# Substitutions in a nanobody designed against Cmr5

Target, the CRISPR type III-B/RAMP module-associated protein Cmr5: MRTDKICKTQVNDKNGLVKNKKLTLTKIHRVLMTLKFSTAHALDAKNNTICHLLTYERSLASDGQVNLSALFAVYQHLLWLLGHVREIDDKQVLPSQRLFLADAMAFIFNIYEQQSQI

Starting nanobody, numbered sequentially along its chain: EVQLVESGGGLVQPGGSLRLSCAASGFTVSQNGLSWVRQAPGKGLEWIGRIFDNGIVFYNPSLKSLVTISRDNSKNTLYLQMNSLRAEDTATYYCAKMDFNDDPYDDYGEFKYYWGQGTTVTVSS

The two are predicted to dock like this:
């Protein structure tokens, strides 16, 4: 069943396996951690967004291929969050935070496009 | 001082077209990402799209067929072209600039953004 709604990798807490980079991704992650939402579905989407973002960042530090599917999942979850917040008019999400979600989504998709072969 | 001034709103009939302008000062539009957002009466903010410093534009998928974002770097101005307007497109439209905080020791959860006072588009028959 659903036992963990938050990704609890060492990347979040202790070991720091994700390389410290001067990427906007780190700032996006930190701001996402602070956001509050009124529904469990939105909290699940936030946690999935963070989990996939960390998965992508870890793939950047490895010798293997970057995890573009994780990056695209970040985009999909952010897109869903924006629609949900607007549909229910979630009052816990300030106008500036709604703009942040949209700009973060666009930034993520821009990275995805640049790293894909399209 | 960063300023964004939206203009070009007004009354338009359904099926019509309108081009909105966002005059920027205090920074160069070609070196910054800028977004268009709108807010219909009684509704929350809706993101329309963002143009990046390299000129690439990403749109809200539900609006992509109706809008075009462009810029004129010589006039330091951002544009939003809207076509086939419907009553549901009635809203106040804003352009916005958001800076992610560069300092890793600054307060978490804070980011800075700028937007103007908006320009109102009314679509009515």
């Amino acid at each position: 069943m659903r036992t963990d709604k938050i990704c609890k990798t060492q990347v979040n807490d202790k070991n720091g396996l994700v390389k410290n980079k001067k990427l906007t991704l780190t700032k996006i992650h930190r701001v996402l951690m602070t956001l509050k939402f009124s529904t469990a579905h939105a909290l699940d989407a936030k946690n999935n967004t963070i989990c996939h973002l960390l998965t992508y960042e870890r793939s950047l530090a490895s010798d293997g291929q970057v995890n573009l599917s994780a990056l695209f999942a970040v985009y999909q979850h952010l897109l869903w969050l924006l629609g949900h917040v607007r549909e229910i008019d979630d009052k816990q999400v300030l106008p500036s935070q709604r703009l942040f979600l949209a700009d973060a989504m666009a930034f993520i998709f821009n990275i995805y496009e640049q790293q894909s072969q399209i | 001082e960063v300023q964004l001034v939206e203009s070009g709103g007004g009354l338009v009939q359904p099926g019509g077209s309108l081009r909105l302008s966002c005059a920027a000062s205090g920074f160069t539009v070609s070196q910054n990402g800028l977004s268009w957002v709108r807010q219909a009466p009684g509704k929350g903010l809706e993101w329309i799209g963002r143009i990046f410093d390299n000129g690439i534009v990403f749109y809200n998928p539900s609006l992509k067929s109706l809008v075009t974002i462009s810029r004129d770097n010589s006039k330091n101005t951002l544009y939003l072209q809207m076509n086939s307007l419907r009553a549901e497109d009635t809203a106040t439209y804003y352009c916005a600039k958001m800076d992610f905080n560069d300092d890793p020791y600054d307060d978490y959860g804070e980011f800075k953004y700028y937007w103007g006072q908006g320009t109102t588009v009314t679509v009515s028959s």

All structures and effects on binding were computed, not measured.

## Round 1: Phe52→Trp and Met98→Phe

Two nanobody side chains were enlarged: Phe52 in CDR2, which lay against target Ala106, Phe107 and Asn110, and Met98 in CDR3, which touched target Asp103. The pair was predicted to diminish binding greatly, so the starting sequence remained the working design. No reliable complex emerged. Crowding was a possible cause, but neither substitution could be singled out.

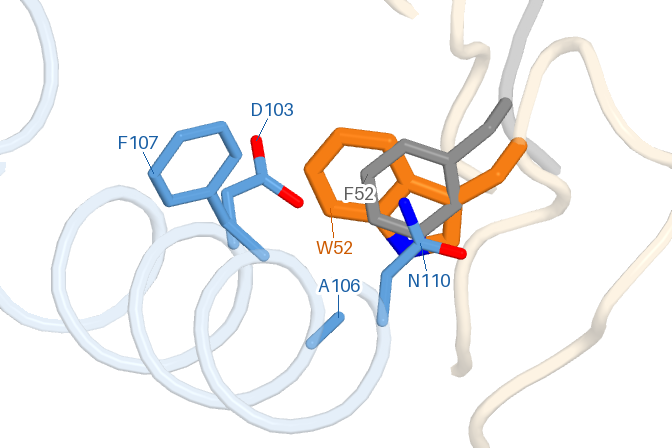
Phe52→Trp, with the old side chain in gray, the new one in orange, and target Asp103, Ala106, Phe107 and Asn110 in blue. Dashes in these pictures mark polar contacts in a single prediction; only those that persist from model to model count as bonds in the text.

## Round 2: Pro104→Gly and Gly109→Asp

In CDR3, glycine replaced Pro104, which had no lasting target contact, and aspartate replaced Gly109, which grazed target Val31. This variant was predicted to bind more tightly and became the working design.

Neither new residue held a steady contact, but the nanobody settled differently. Its Met98 met target Leu23, its Asp99 met target Lys21, and its Phe100 left target Thr24 and Ile28 while forming a backbone-to-backbone hydrogen bond with Lys21. Proline restricts a backbone and glycine frees it, so the benefit may have come from reshaping the loop.

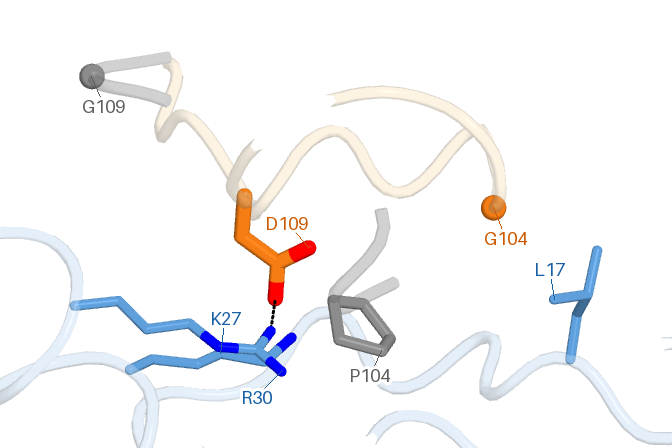
Pro104→Gly and Gly109→Asp with target Leu17, Lys27 and Arg30, the earlier nanobody superimposed on the new pose.

## Round 3: Phe52→Trp

Tryptophan alone now replaced nanobody Phe52, the ring resting on target Ala106, Phe107 and Asn110. The substitution was expected to reduce affinity and was dropped. Trp52 reached the same residues, but the pose moved, suggesting that the larger ring fitted this helix surface only by displacing the nanobody.

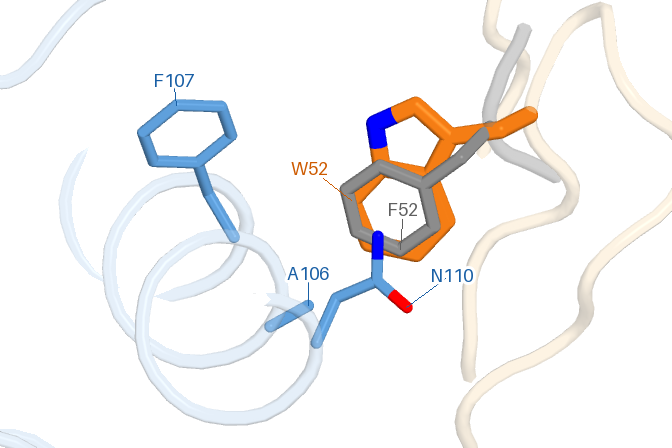
Phe52→Trp beside target Ala106, Phe107 and Asn110.

## Round 4: Gln31→Tyr and Gly104→Asn

Gln31 in CDR1, which made a backbone hydrogen bond to target Lys22, became tyrosine, while Gly104 in CDR3, with no stable partner, became asparagine. Much weaker binding was predicted, and the working design stood. The variant could not be placed with confidence, so its contacts offered no explanation.

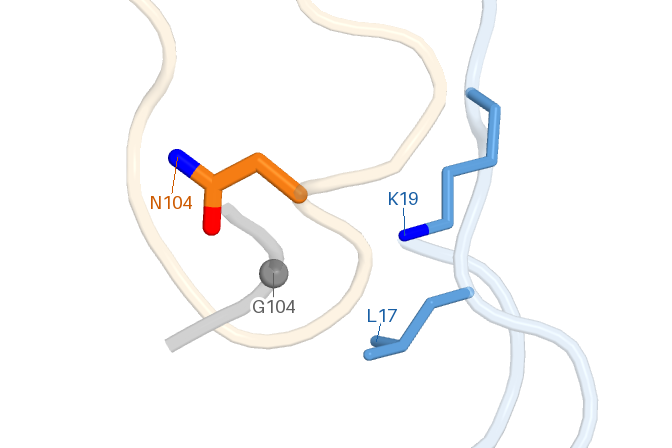
Gly104→Asn near target Leu17 and Lys19, the variant superimposed on the earlier pose.

## Round 5: Asp102→Tyr and Phe111→Thr

Both substitutions fell in CDR3, where Asp102 only brushed target Lys19 and Phe111 nestled against target Val31, Ser96, Gln97 and Phe100. They were expected to hurt binding severely and were discarded. There was no dependable pose to inspect, though threonine was plausibly too short and polar to cover the partly hydrophobic patch beneath the ring.

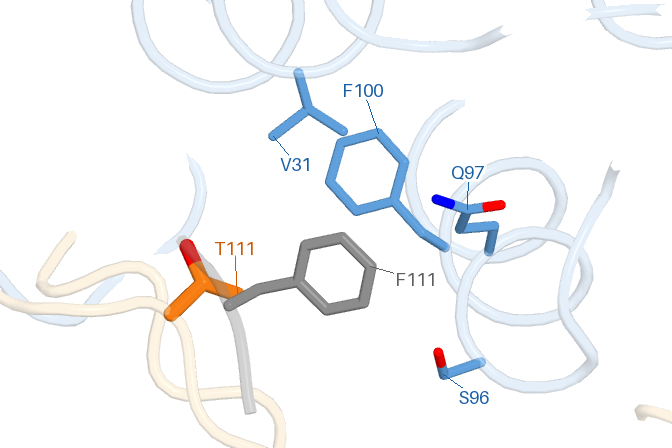
Phe111→Thr with target Val31, Ser96, Gln97 and Phe100, the variant superimposed on the earlier pose.

## Round 6: Tyr105→Trp and Tyr113→Trp

Two CDR3 tyrosines became tryptophans. Tyr105 scarcely reached target Lys14. Tyr113 lay against target Ser96, Leu99 and Phe100, and hydrogen-bonded to the backbone of the latter two and to target Asp103. A large loss of affinity was predicted, and neither change was kept.

Trp105 found no steady partner. Trp113 touched target Ser96, Leu99 and Asp103 and bonded to the Ser96 backbone, but the tyrosine's hydrogen bonds were gone. The pose shifted, undoing the contacts with target Lys21 and Leu23 gained in round 2. Trading a well-placed hydroxyl for a bulkier ring probably contributed.

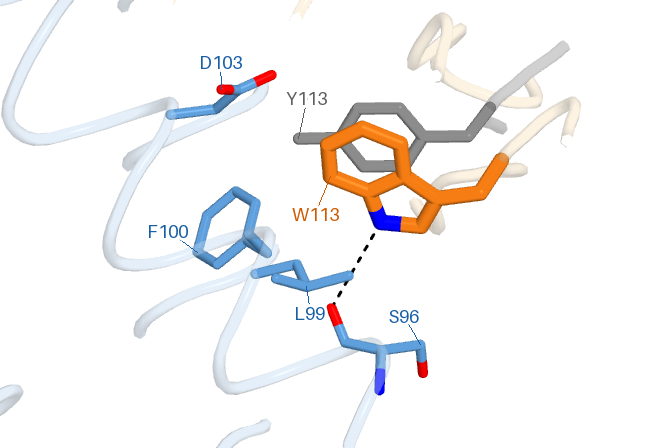
Tyr113→Trp among target Ser96, Leu99, Phe100 and Asp103.

## Round 7: Phe111→Gln

Glutamine took the place of nanobody Phe111 over target Val31, Ser96, Gln97 and Phe100. The variant was predicted to bind far more weakly and was set aside. Although no convincing complex was obtained, this single change isolated position 111, and suggested that a flexible amide could not replace a ring against valine and phenylalanine.

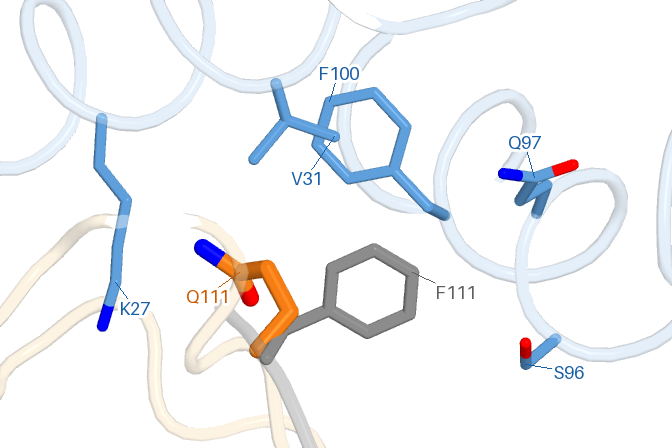
Phe111→Gln with target Lys27, Val31, Ser96, Gln97 and Phe100.

## Round 8: Ser35→Lys and Asp102→Thr

Ser35 in CDR1, hydrogen-bonded to target Asp103, became lysine, and Asp102 in CDR3, at the edge of target Lys19, became threonine. Together they were predicted to diminish binding sharply, leaving the working design unchanged.

Lys35 formed a salt bridge with target Asp103, and Thr102 grazed target Lys27. However, the nanobody moved, and CDR3 lost contacts with target Lys21 and Leu23. Making room for the long lysine may have cost more than the charge pair returned.

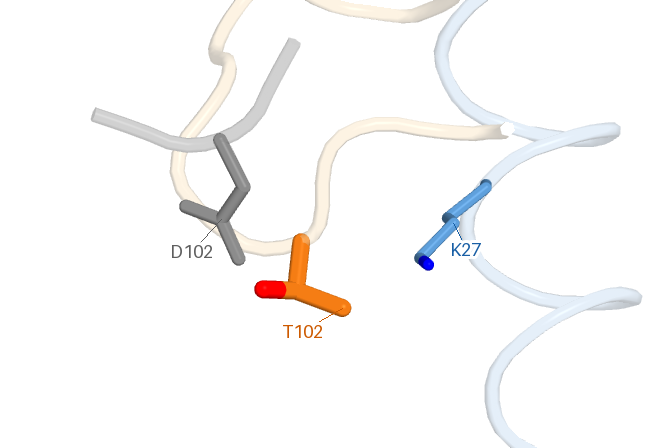
Asp102→Thr near target Lys27, the earlier nanobody superimposed on the new pose.

## Round 9: Ile56→Asn

Ile56 in CDR2, in only glancing contact with target Asn110 and Gln114, was changed to asparagine. This was expected to enhance affinity, and it joined the working design. Asn56 hydrogen-bonded to target Asn110, while nanobody Asp109 came to rest against target Lys27. An amide likely suited these polar neighbours better than a hydrocarbon of similar size.

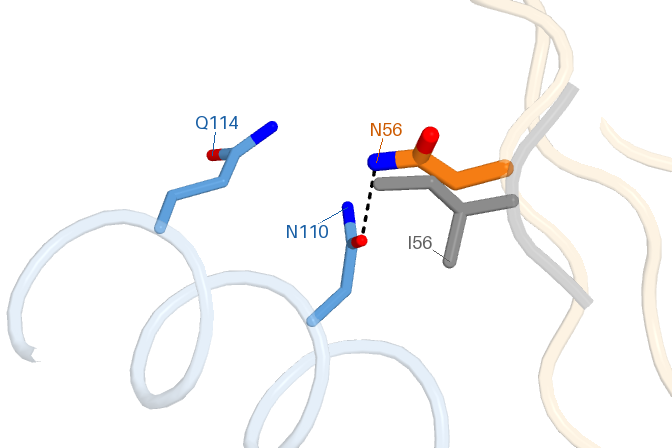
Ile56→Asn beside target Asn110 and Gln114.

## Round 10: Ser35→Met

Methionine replaced nanobody Ser35, a hydrogen-bond partner of target Asp103. Predicted affinity fell steeply, so serine stayed. Met35 pressed against target Leu99 and Asp103 without that bond. In the framework, Leu45 lost target Leu99, and Trp47 lost its hydrogen bond to target Asp103 and its contact with Ala106. Read alongside the lysine variant, this implied that position 35 had little room for a long side chain.

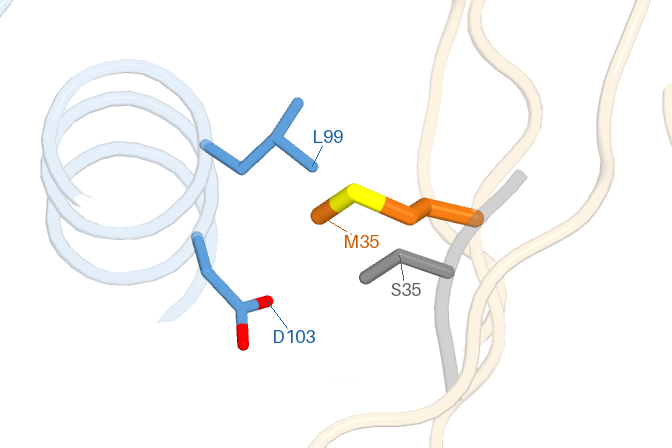
Ser35→Met with target Leu99 and Asp103.

## Round 11: Phe100→Glu and Phe111→Met

Two CDR3 rings were exchanged. Nanobody Phe100 spanned target Lys21, Lys22, Leu23, Lys27, Val31 and the target's own Phe100, while nanobody Phe111 covered target Val31, Ser96, Gln97 and Phe100. The combination was expected to hurt greatly and was not retained.

In the altered pose, Glu100 touched only target Lys21 and Lys22 and lacked the backbone bond to Lys21, whereas Met111 kept all its partners but Ser96. A negative charge near lysines apparently could not make up for the lost hydrophobic packing, although the two substitutions were not separated.

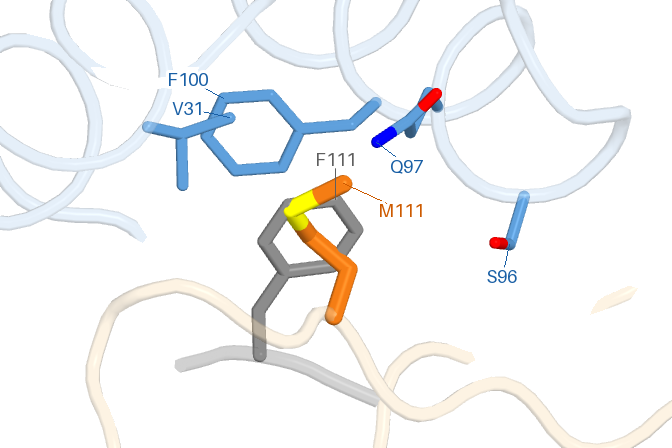
Phe111→Met against target Val31, Ser96, Gln97 and Phe100.

## Round 12: Phe100→Tyr

This substitution added a hydroxyl to nanobody Phe100, which bridged the target's Lys21–Leu23 loop and its helical Lys27, Val31 and Phe100. Weaker binding was predicted, and phenylalanine was retained.

Tyr100 kept the backbone bond to target Lys21 and gained a hydrogen bond to target Asp103, but left target Val31 and Phe100. Other contacts came and went as the pose moved, and nanobody Trp47 lost its own bond to that aspartate. The hydroxyl may have drawn the ring away from hydrophobic neighbours toward a partner already well served.

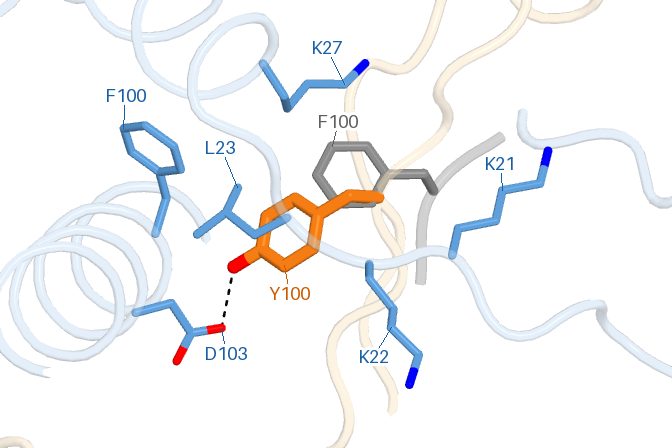
Phe100→Tyr with target Lys21, Lys22, Leu23, Lys27, Phe100 and Asp103, the earlier nanobody superimposed on the new pose.

## Round 13: Phe52→Trp and Asp106→Ser

Tryptophan again replaced nanobody Phe52 over target Ala106, Phe107 and Asn110, while serine replaced CDR3 Asp106, which had no persistent target contact. The pair was expected to reduce affinity markedly and was rejected. No trustworthy pose resulted. Round 3 made tryptophan a likely contributor, but the larger loss could have involved Ser106 or the Asn56 adopted since.

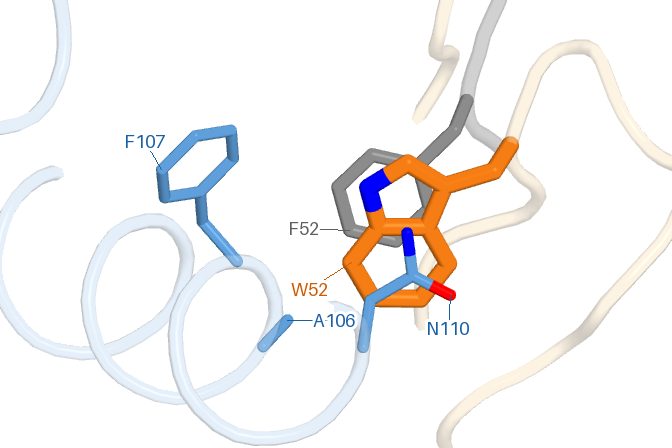
Phe52→Trp facing target Ala106, Phe107 and Asn110.

## Round 14: Asp53→His and Asp109→Trp

Two nanobody aspartates were replaced. Asp53 in CDR2 formed a salt bridge with target Lys22, and Asp109 in CDR3 formed one with target Arg30 while touching Lys27. The changes were predicted to diminish binding and were not carried forward.

His53 had no steady contact. Trp109 spread over target Cys7, Arg30, Val31 and Thr34, and nanobody Asp106 took over the bridge to Arg30, but the nanobody's Met98 and Phe100 lost some packing. The added surface seemingly did not repay these losses on a positively charged part of the target.

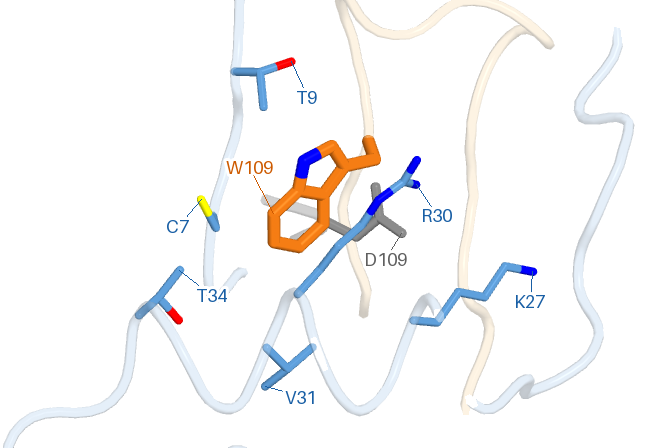
Asp109→Trp among target Cys7, Thr9, Lys27, Arg30, Val31 and Thr34.

## Round 15: Gly104→Thr

Gly104 in CDR3, by now just skimming target Asn12, became threonine. Predicted binding was essentially unchanged, and the working design kept glycine. Thr104 made no stable contact, the pose shifted, and nanobody Asp109 no longer lay against target Lys27. Glycine's flexibility therefore did not appear essential here.

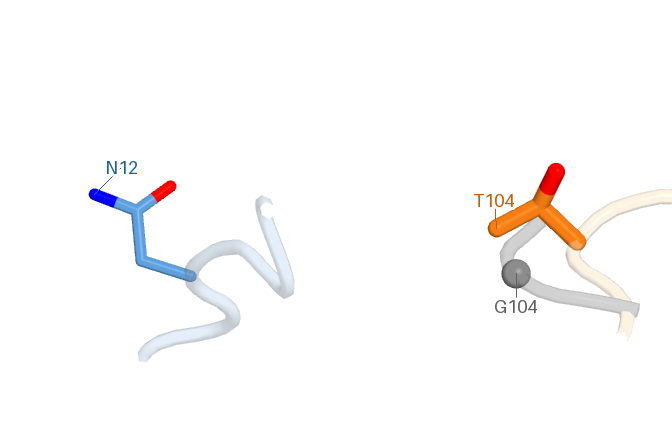
Gly104→Thr near target Asn12.

## Round 16: Arg50→Tyr and Asp103→Ile

Arg50 in CDR2, which touched target Ala106 and formed a salt bridge with target Asp103, became tyrosine. The nanobody's own Asp103, in CDR3 and without a regular partner, became isoleucine. The variant was predicted to bind more weakly and was dropped. Tyr50 preserved the arginine's packing but not its salt bridge, while nanobody Leu45 and Met98 lost target Leu99 and Asp103, respectively. The missing charge pair was a plausible cause, though it was not tested alone.

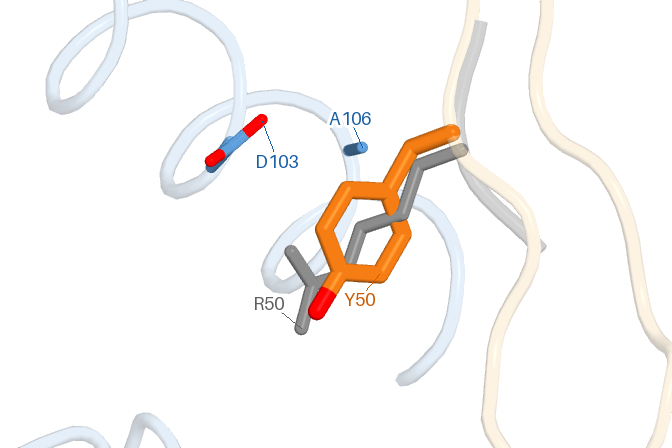
Arg50→Tyr beside target Asp103 and Ala106.

## Round 17: Phe52→Arg

Arginine was put in place of nanobody Phe52, against target Ala106, Phe107 and Asn110. It was expected to hurt binding badly, so the ring stayed. The complex could not be modelled with confidence. A long, charged side chain presumably matched this largely nonpolar spot poorly, and the tryptophan results suggested that shape mattered too.

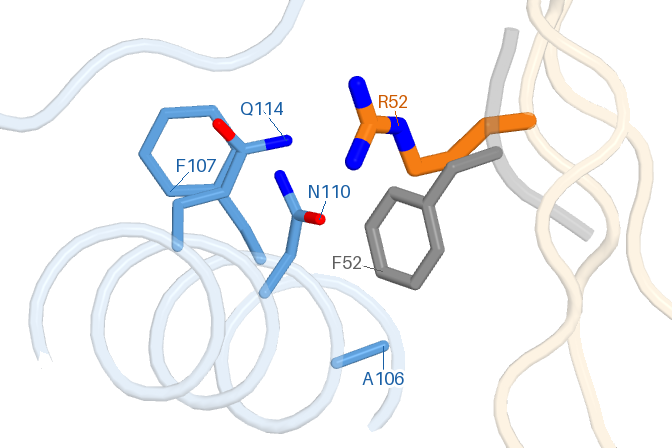
Phe52→Arg with target Ala106, Phe107, Asn110 and Gln114.

## Round 18: Asp102→Glu and Tyr113→Phe

In CDR3, Asp102, which brushed target Lys19 and Asn20, was lengthened to glutamate. Tyr113, hydrogen-bonded to target Asp103 and the backbone of target Leu99 and Phe100, became phenylalanine. Far weaker binding was predicted, and both substitutions were declined.

Glu102 remained peripheral. Phe113 still touched target Ser96 and Leu99 but made no hydrogen bonds. As the pose shifted, framework Val37 and Leu45 lost target Leu99, and nanobody Met98 lost target Leu23. Like round 6, this pointed to the tyrosine hydroxyl, although both rounds included a second substitution.

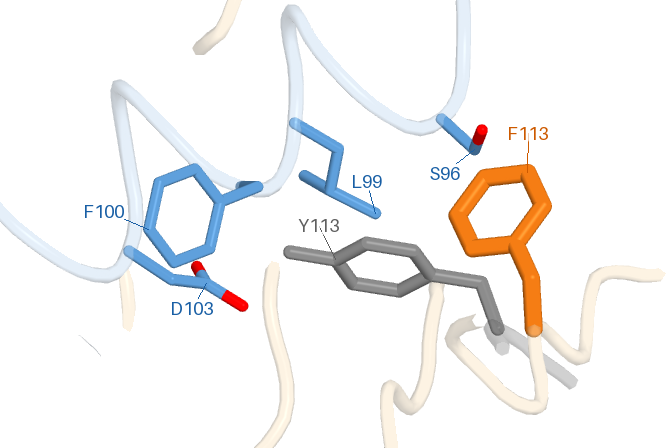
Tyr113→Phe among target Ser96, Leu99, Phe100 and Asp103.

## The design with Ile56→Asn, Pro104→Gly and Gly109→Asp

The best design carried the substitutions from rounds 2 and 9. It was predicted to bind far more tightly than the starting nanobody, with moderate confidence in the modelled interface.

Final sequence: EVQLVESGGGLVQPGGSLRLSCAASGFTVSQNGLSWVRQAPGKGLEWIGRIFDNGNVFYNPSLKSLVTISRDNSKNTLYLQMNSLRAEDTATYYCAKMDFNDDGYDDYDEFKYYWGQGTTVTVSS

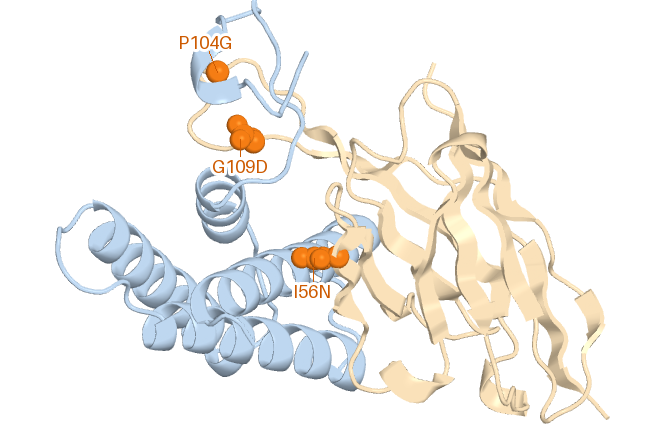
The whole complex, with the target in pale blue, the nanobody in pale orange and the side chains that differ from the start as orange spheres.

## What the predictions favored against Cmr5

The predictions favored closely fitted aromatic rings on the target's helices: nanobody Phe52 against Ala106 and Phe107, and nanobody Phe100 and Phe111 against target Val31 and Phe100. Single substitutions at each position argued against added bulk or polarity. The nanobody's Val37, Leu45, Trp47, Phe58 and Trp115 extended this hydrophobic face but were never varied.

Around target Asp103, the preferred nanobody residues were a small hydrogen-bonding Ser35 and, on the evidence of paired substitutions, a positive Arg50 and a hydroxyl-bearing Tyr113. An amide at nanobody position 56 suited target Asn110, and aspartates at 53 and 109 appeared to suit target Lys22 and Arg30. Nanobody position 104 accepted either glycine or threonine.

The changes to avoid were long side chains at position 35, replacement of the fitted rings, and probably removal of the Tyr113 hydroxyl or the established salt bridges. A new contact was generally not expected to help when it came at the expense of those around target Asp103 or of CDR3's hold on the target's Lys21–Leu23 loop.